# A minibinder for a putative quinol monooxygenase

The binder covers a surface of two parts: an exposed β-strand near the target's C-terminus and a helical stretch beside it, with hydrophobic side chains between them. The target is a putative quinol monooxygenase from Flavobacterium, possibly a single domain of it. None of these binders has been made or tested, so all structures and outcomes are computed.

Target sequence: MITVTGTFTVKKNKIEEFQTGTLELQNASLNTDKGCIEYKFHQQQDAPENFFVYEIWDEMASLELHGASQHFNKFSKLLEGNLDKELDIRIYNTI

Starting binder, 92 residues: QLRATFYPDKDDPKKAYINHDGKTYEVEKVSREEGEKRENDPDYLVLRQNRDKDSDDEEDIVYLIIEGVRGLSEDTLILMRLARYILAFLLK

Predicted structure:
């Protein structure tokens, strides 16, 4: 079982588009991706351009399938050209 | 924990960077031919990512190369292989 966290910052004029896009990705992942245990987006309370995602997957193979999904592809196209800061990804073995 | 940060090149849409453990690695989107040429080269990590799982079209497969990986730990190589999901869509 693995835990993934990610942080990213979007352009301020794109916040609403990313609010919609992140909720779509979250719901599609929970409803359709085999092995998806948790998938939750958050925004920083006083800086809504900063997004945080928390994910739990049963195994690495499930995460690999998620990366190939149409809903992940759609979200990743939204990221294209809109990342002004580093995307921070962390991967843990879930205890 | 495995940790990395990822960012695209500001000027070259085929390039991105992985920062891990204080070092920066260049990632480049390459042709299939260039990727296949490097597959057995220990100085390179070659990553293949299908951007559309429902497509049989080979043009939906993205090849990425990372140079300078000789002697890196397996944990670092695993992190780089996991990054292919993100990097395949950052690079156009």
């Amino acid at each position: 079982m693995i835990t993934v966290t990610g942080t990213f910052t979007v352009k301020k004029n794109k916040i609403e588009e990313f609010q919609t896009g992140t909720l779509e990705l979250q719901n599609a992942s929970l409803n359709t991706d085999k092995g998806c245990i948790e998938y939750k987006f958050h925004q920083q309370q006083d800086a809504p351009e900063n997004f945080f995602v928390y994910e739990i997957w049963d195994e690495m193979a499930s995460l690999e399938l998620h990366g190939a999904s149409q809903h992940f592809n759609k979200f990743s196209k939204l990221l294209e050209g809109n990342l002004d800061k580093e995307l921070d990804i962390r991967i843990y073995n879930t205890i | 924990q495995l940790r990395a940060t990822f960012y695209p090149d500001k000027d070259d849409p085929k390039k991105a960077y992985i920062n891990h453990d204080g070092k920066t690695y260049e990632v480049e989107k390459v042709s299939r031919e260039e990727g296949e040429k490097r597959e057995n080269d220990p100085d390179y990590l070659v990553l293949r990512q299908n951007r559309d799982k429902d497509s049989d079209d080979e043009e939906d497969i993205v090849y990425l190369i990372i140079e300078g990986v000789r002697g890196l730990s397996e944990d670092t190589l695993i992190l780089m292989r996991l990054a292919r999901y993100i990097l395949a869509f950052l690079l156009k």

The binder's first strand pairs with target Leu87, Ile89 and Ile91 through backbone hydrogen bonds, while its second helix lies along the target's helical stretch. Each mutant carries replacements in the binder and is compared with the parent sequence, the best design up to that point.

## 1. Leu2→His + Thr5→Phe

Both positions are in the binder's first strand. Leu2 pairs its backbone with target Ile91, while Thr5 hydrogen-bonds to target Glu86 and touches Asp88. Given these replacements, the model expects diminished binding, and the parent stays.

The mutant cannot be placed reliably on the target. Phenylalanine has no hydroxyl to offer this acidic patch, but histidine could equally be responsible.

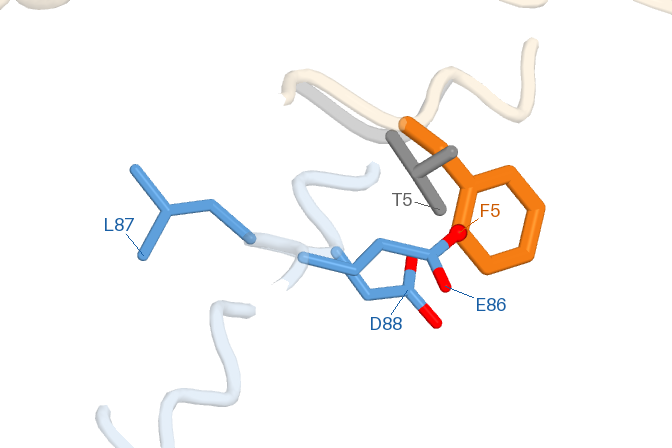
Thr5→Phe beside target Glu86, Leu87 and Asp88, with the old side chain gray, the new one orange and target residues blue. Dashes in these pictures mark polar contacts in a single prediction; a bond that most other predictions lack is treated as absent in the text.

## 2. Gln1→Phe

Binder Gln1, at the N-terminus, rests against target Tyr92 and hydrogen-bonds to it. Think of this replacement as a predicted downgrade to binding, which leaves the parent in place.

No dependable binding geometry emerges. Pairing two aromatic rings can look attractive, but glutamine's hydrogen-bonding amide is probably worth more here.

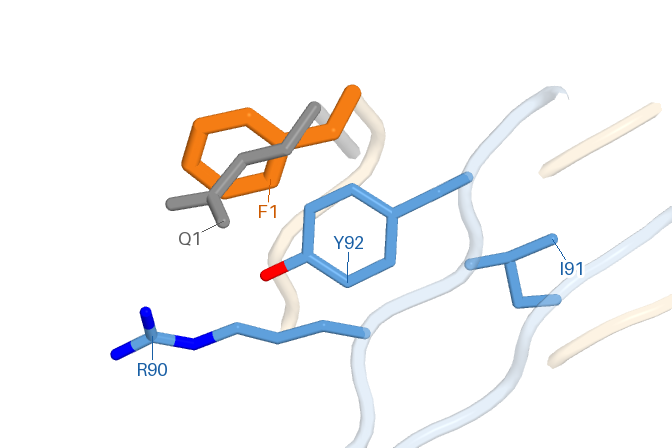
Gln1→Phe near target Arg90, Ile91 and Tyr92.

## 3. Tyr85→Arg

Tyr85, in the binder's second helix, touches target Glu64 and Gly67 and hydrogen-bonds to the Glu64 backbone. Predicted binding improves, and this mutant becomes the parent sequence.

Arg85 lies across target Gly67 and Ala68, hydrogen-bonding to the Gly67 backbone. Binder Leu82 loses target Met60, but binder Ile78 reaches Glu64, Leu79 reaches Ile89, and Arg81 forms a salt bridge with Glu64. Exchanging the rigid ring for a flexible chain seems to let the helix settle better.

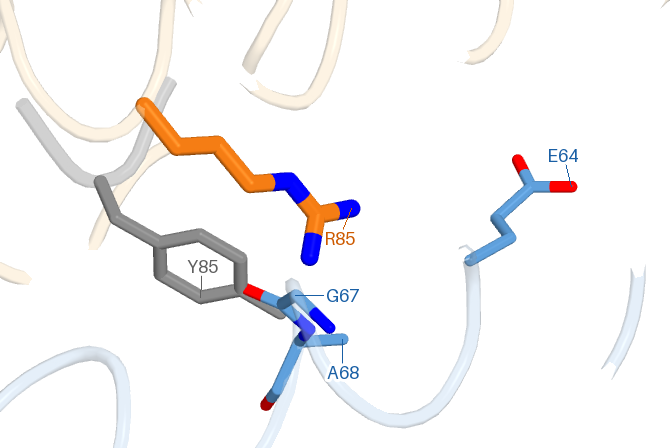
Tyr85→Arg with target Glu64, Gly67 and Ala68, the old binder laid onto the new pose.

## 4. Leu82→Phe + Leu90→Arg

On the same helix, binder Leu82 meets target Phe72 and Ile89, and binder Leu90 meets target Glu80 and Leu83. With these replacements, predicted affinity decreases, so the parent is kept.

The mutant's placement is uncertain. The ring may crowd a hydrophobic site, or the charge may sit poorly beside target Leu83; the pair cannot tell us which.

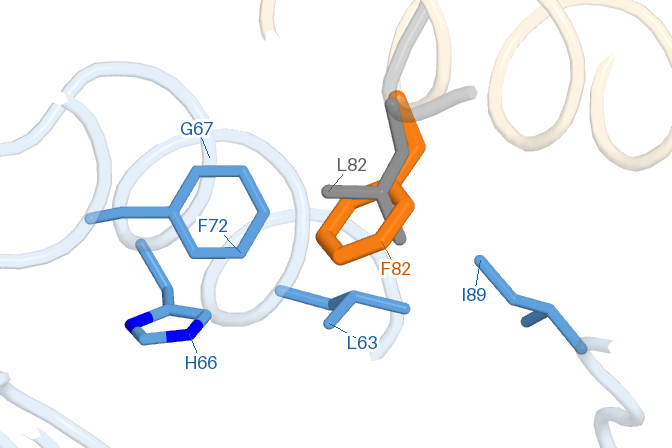
Leu82→Phe among target Leu63, His66, Gly67, Phe72 and Ile89.

## 5. Lys53→Thr + Asp75→Val

Binder Lys53 reaches from a loop to target Gln70, and Asp75, in the second helix, touches target Met60. The model expects weaker binding from this pair, and neither is retained.

There is no trustworthy complex to inspect. Valine looks a reasonable neighbor for methionine, so the old contacts offer no clear explanation.

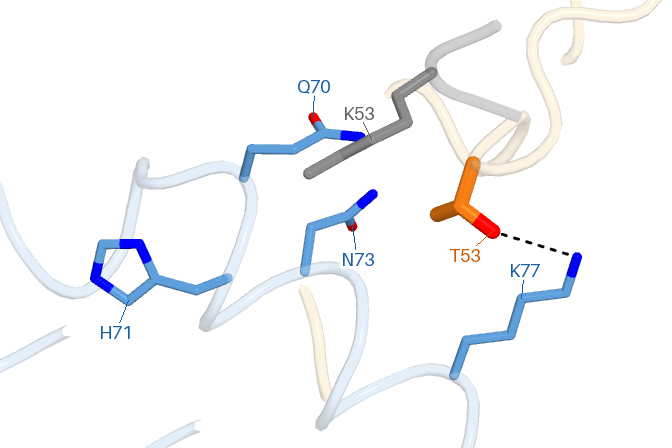
Lys53→Thr near target Gln70, His71, Asn73 and Lys77.

## 6. Phe6→Leu + Tyr7→Arg

In the first strand, binder Phe6 pairs its backbone with target Leu87 and touches Leu87 and Ile89, while binder Tyr7 leans on target Glu86. Count this as a predicted upgrade to binding; both replacements enter the parent sequence.

Leu6 keeps both interactions with target Leu87 but lets go of Ile89. Arg7 adds a salt bridge to target Glu86. That charge pairing is a plausible source of the gain, although neither replacement is tried alone.

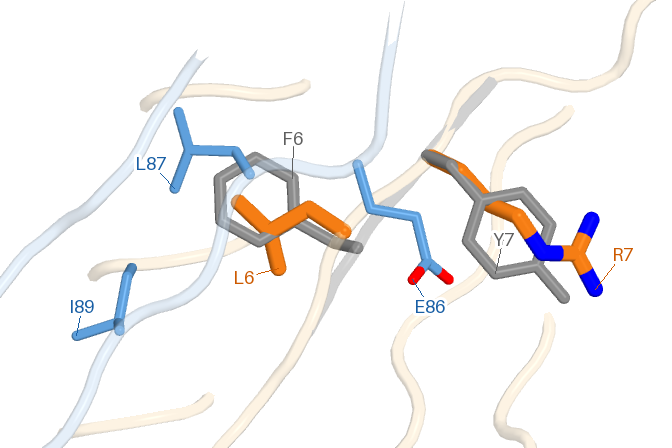
Phe6→Leu + Tyr7→Arg against target Glu86, Leu87 and Ile89.

## 7. Asp75→Phe + Phe89→Ser

Binder Asp75 touches target Met60, and binder Phe89, late in the second helix, spreads over target Asn73, Ser76 and Lys77. Modelled binding deteriorates sharply against the parent, which stands.

The model finds no convincing placement. Serine is too small to cover the surface that the ring did, though added bulk at binder position 75 may also hurt.

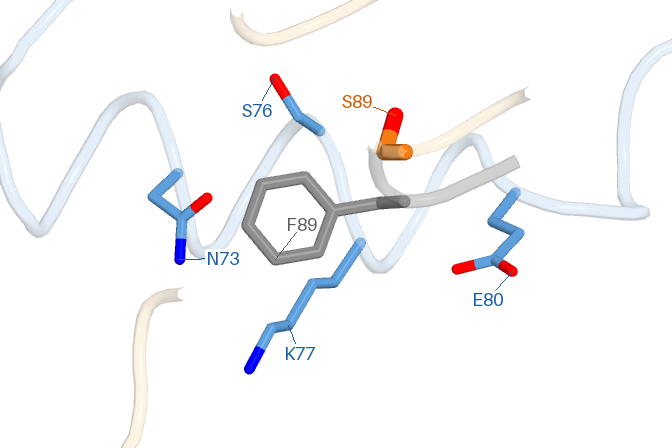
Phe89→Ser facing target Asn73, Ser76, Lys77 and Glu80.

## 8. Lys53→Leu + Leu82→Ser

Binder Lys53 contacts target Gln70, while binder Leu82 now nestles among target Leu63, Phe72 and Ile89. With this pair, affinity will probably fall steeply, and the mutant is set aside.

Leu53 touches target Gln70 and Asn73, but Ser82 only grazes target Glu64, and binder Leu79 loses target Ile89. New polar links, from binder Arg51 to target Glu80 and binder Arg85 to target Asn73, do not compensate. The vacated hydrophobic site is the likeliest cause.

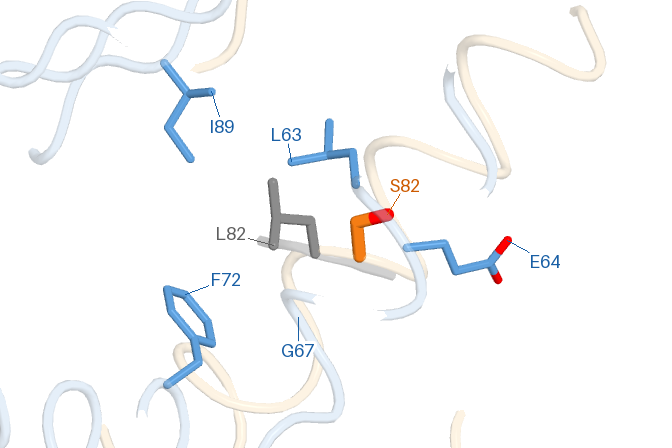
Leu82→Ser with target Leu63, Glu64, Gly67, Phe72 and Ile89.

## 9. Arg81→Phe + Lys92→Arg

Binder Arg81 forms the salt bridge from the second helix to target Glu64; the C-terminal Lys92 has no lasting contact in this parent. Given these replacements, the model expects greatly diminished binding, so the parent continues.

Arg92 gains a salt bridge to target Glu80, but Phe81 holds nothing steadily. Binder Asp75, Leu79 and Leu82 lose target Met60, Ile89 and Phe72, respectively. The bridge to Glu64 may help seat the whole helix.

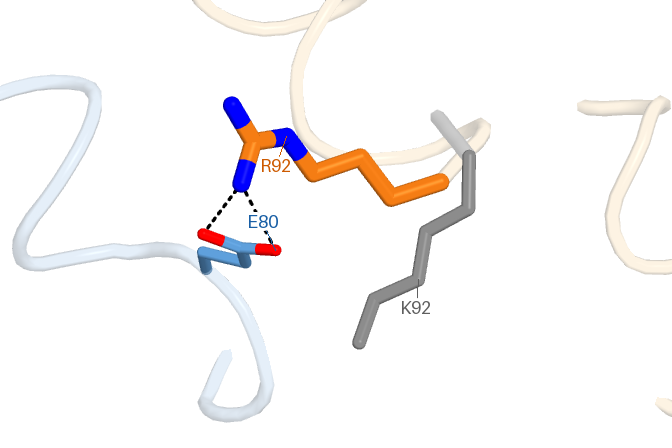
Lys92→Arg beside target Glu80.

## 10. Arg3→Glu + Arg7→Glu

These arginines in the binder's first strand form salt bridges with target Asp88 and Glu86, respectively. Arg3 also lies against target Arg90, despite their like charges. Think of this pair as a major predicted downgrade, and it goes no further.

The complex is no longer well defined. Both glutamates would face acidic residues, probably turning attraction into repulsion.

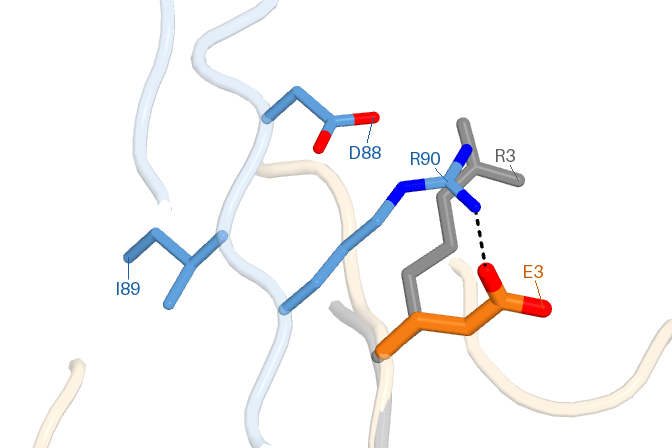
Arg3→Glu opposite target Asp88, Ile89 and Arg90.

## 11. Glu67→Lys + Leu90→Ile

Binder Glu67, in the fifth strand, has no persistent target contact, and binder Leu90 now touches target Leu79. Predicted binding improves over the parent, and both replacements are carried forward.

Ile90 keeps that hydrophobic contact, and Lys67 remains off the interface. The contacts do not explain the gain.

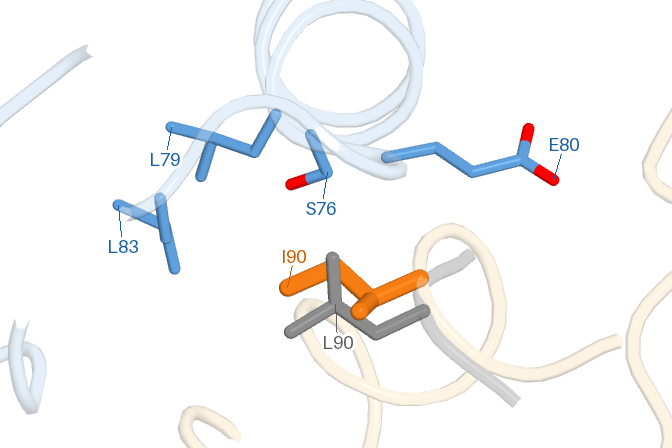
Leu90→Ile near target Ser76, Leu79, Glu80 and Leu83.

## 12. Leu2→Trp + Leu6→Gln

These binder leucines pair their backbones with target Ile91 and Leu87, respectively, and the Leu6 side chain also touches Leu87. With both replaced, expected affinity drops heavily, and the parent is unchanged.

No reliable arrangement is found. Glutamine brings a polar group to a hydrophobic contact, and tryptophan may be hard to accommodate; either could disturb the strand pairing.

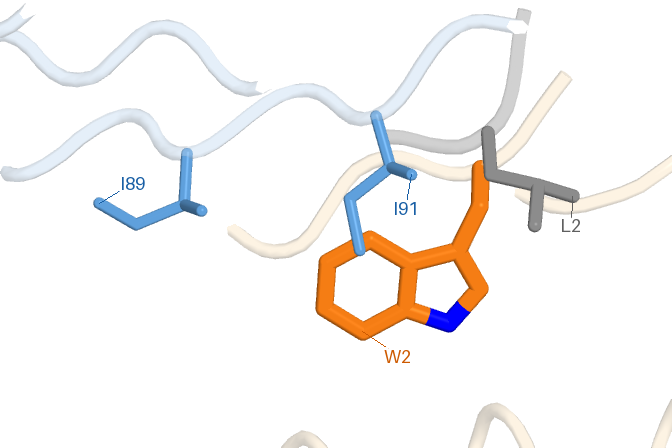
Leu2→Trp near target Ile89 and Ile91.

## 13. Leu2→Arg

Binder Leu2 engages target Ile91 through its backbone alone. Given this single replacement, the model expects far weaker binding, and leucine stays.

The binder's position becomes uncertain. Arginine has the same backbone groups, so leucine's side chain probably helps hold the strand in place for pairing. A backbone contact does not make a side chain free to vary.

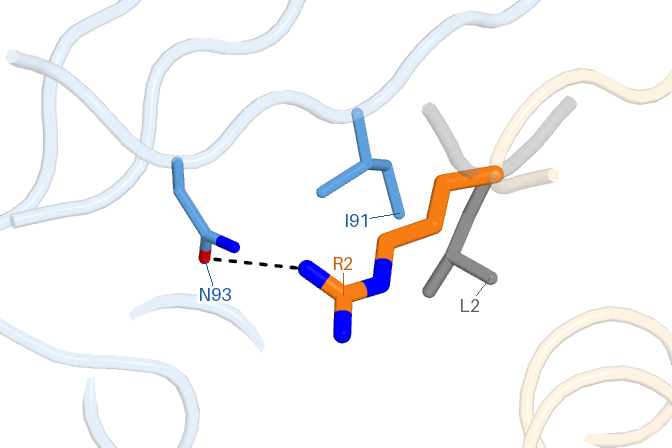
Leu2→Arg near target Ile91 and Asn93.

## 14. Arg3→Lys + Leu6→Asn

Binder Arg3 bridges to target Asp88 and touches Arg90, while binder Leu6 sits against target Leu87. Regard this pair as a large predicted setback for binding; the parent remains.

The model cannot settle on a complex. Lysine keeps the charge but lacks arginine's flat guanidinium group, and asparagine is a polar partner for a hydrophobic residue. Either may contribute.

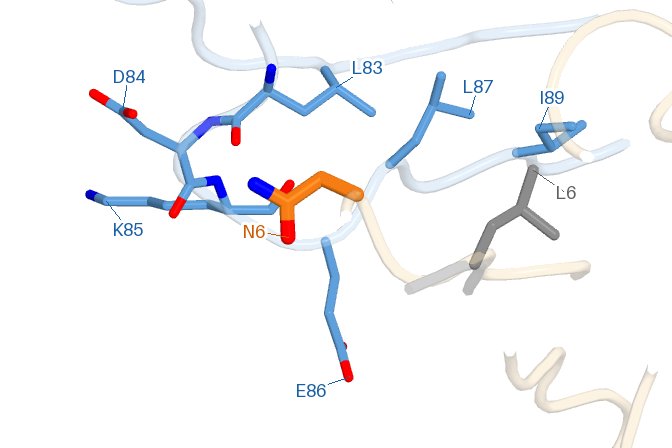
Leu6→Asn near target Leu83, Glu86, Leu87 and Ile89, the mutant laid onto the earlier design's pose.

## 15. Arg3→Asn

Here binder Arg3, which contacts target Asp88 and Arg90, is replaced alone. Modelled binding deteriorates greatly, so arginine is kept.

Asn3 still touches target Arg90, but the salt bridge is gone, and binder Gln1 loses its own contact with Arg90. The attraction to target Asp88 apparently outweighs any repulsion between the arginines.

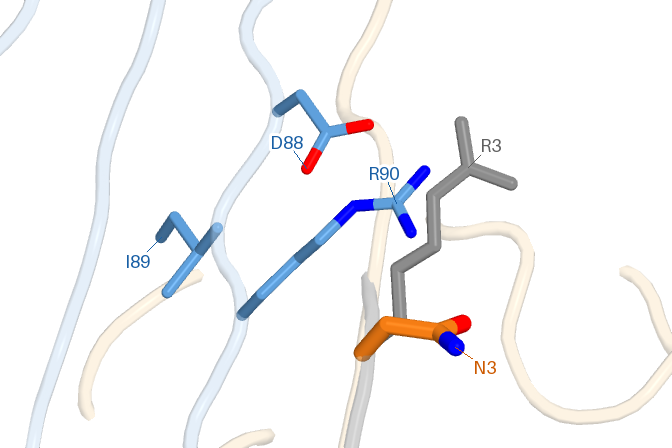
Arg3→Asn with target Asp88, Ile89 and Arg90.

## 16. Ala16→Gly + Arg84→Met

Neither binder Ala16, in the second strand, nor Arg84, in the second helix, touches the target consistently. With these replacements, predicted affinity rises substantially, and the mutant becomes the parent sequence.

The new residues also stay off the interface, yet binder Leu82 picks up target Ile89 and binder Arg85 picks up target Gly67, contacts seen in earlier parents. A change in the binder's internal packing may steady the helix, but neither replacement can be credited separately.

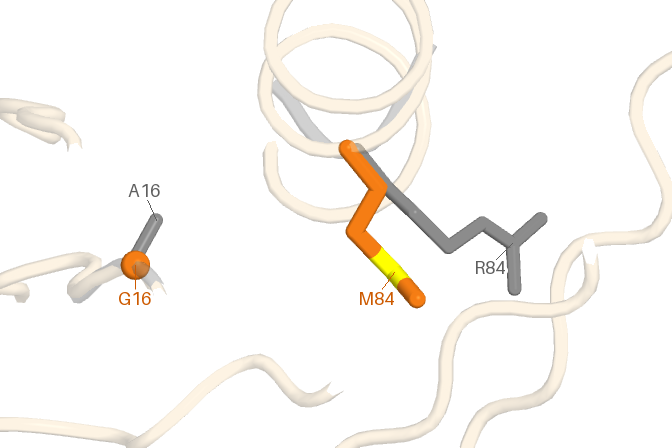
Ala16→Gly + Arg84→Met, with no target residue close enough to be drawn.

## 17. Asp75→Thr + Arg85→Leu

In the second helix, binder Asp75 touches target Met60, and binder Arg85 covers target Gly67 and Ala68. The model expects much poorer binding from this pair, and the parent holds.

Thr75 still meets target Met60, but Leu85 touches only target Gly67, and binder Arg81 loses its salt bridge to target Glu64. As in mutant 9, losing that bridge accompanies a large predicted decline, though which replacement breaks it is unclear.

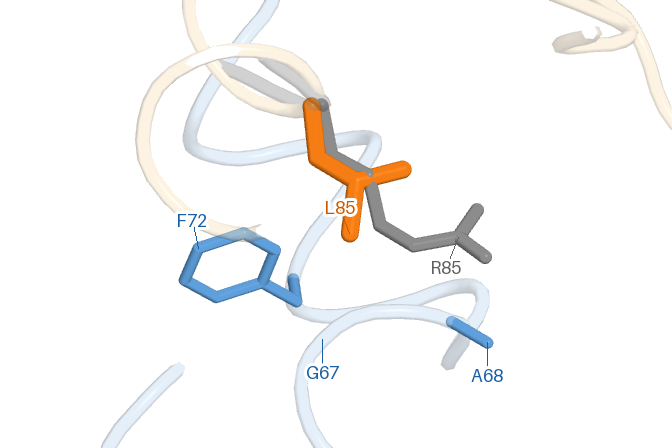
Arg85→Leu near target Gly67, Ala68 and Phe72.

## 18. Leu2→Gln + Arg85→Glu

Binder Leu2 pairs with the backbone of target Ile91, and binder Arg85 lies over target Gly67 and Ala68. Think of this as a predicted downgrade to binding, with neither replacement adopted.

Gln2 preserves the backbone hydrogen bond, while Glu85 keeps target Gly67 but loses Ala68. Shorter reach at position 85 may matter, as may the loss of hydrophobic support at position 2.

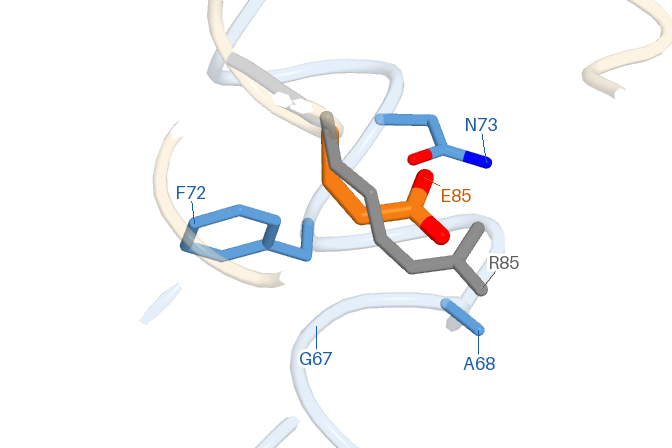
Arg85→Glu near target Gly67, Ala68, Phe72 and Asn73.

## What this target wants from a binder

The best design is mutant 16, carrying Phe6→Leu + Tyr7→Arg + Ala16→Gly + Glu67→Lys + Arg84→Met + Tyr85→Arg + Leu90→Ile. Its interface is modelled with confidence, and its predicted binding is far better than the starting binder's.

Final sequence: QLRATLRPDKDDPKKGYINHDGKTYEVEKVSREEGEKRENDPDYLVLRQNRDKDSDDEEDIVYLIIKGVRGLSEDTLILMRLAMRILAFILK

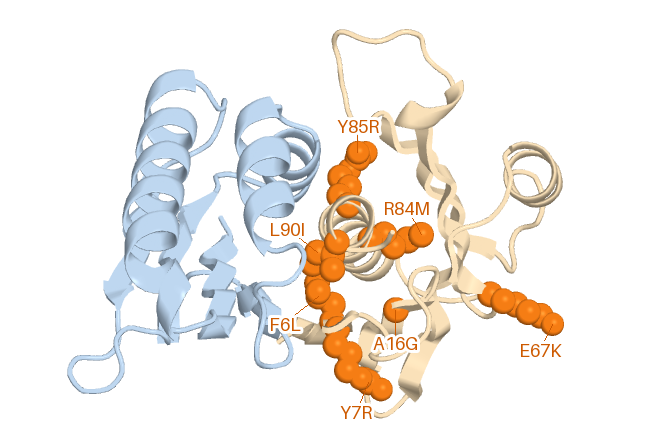
The final complex, with the target pale blue, the binder pale orange and side chains that differ from the start as orange spheres.

The predictions favor a strand that pairs through binder positions 2, 4 and 6 with target Ile91, Ile89 and Leu87, with leucine at 2 and 6. Binder Arg3, Thr5 and Arg7 suit the acidic patch of target Glu86 and Asp88, and binder Gln1 hydrogen-bonds to target Tyr92.

Along the helix, they favor aliphatic side chains at binder positions 78, 79, 82, 86 and 90, with Leu82 filling the site between target Leu63, Phe72 and Ile89. Binder Phe89 covers target Asn73, Ser76 and Lys77, binder Arg81 bridges to target Glu64, and binder Arg85 spans target Gly67 and Ala68. Positions off the interface also deserve attention.

Replacements tried alone argue against phenylalanine at binder position 1, arginine at 2 and asparagine at 3. Paired replacements, with less certainty, warn against acids facing the acidic patch, polar residues at 6, serine at 82 or 89, a ring at 82, and changes that break the salt bridge to target Glu64.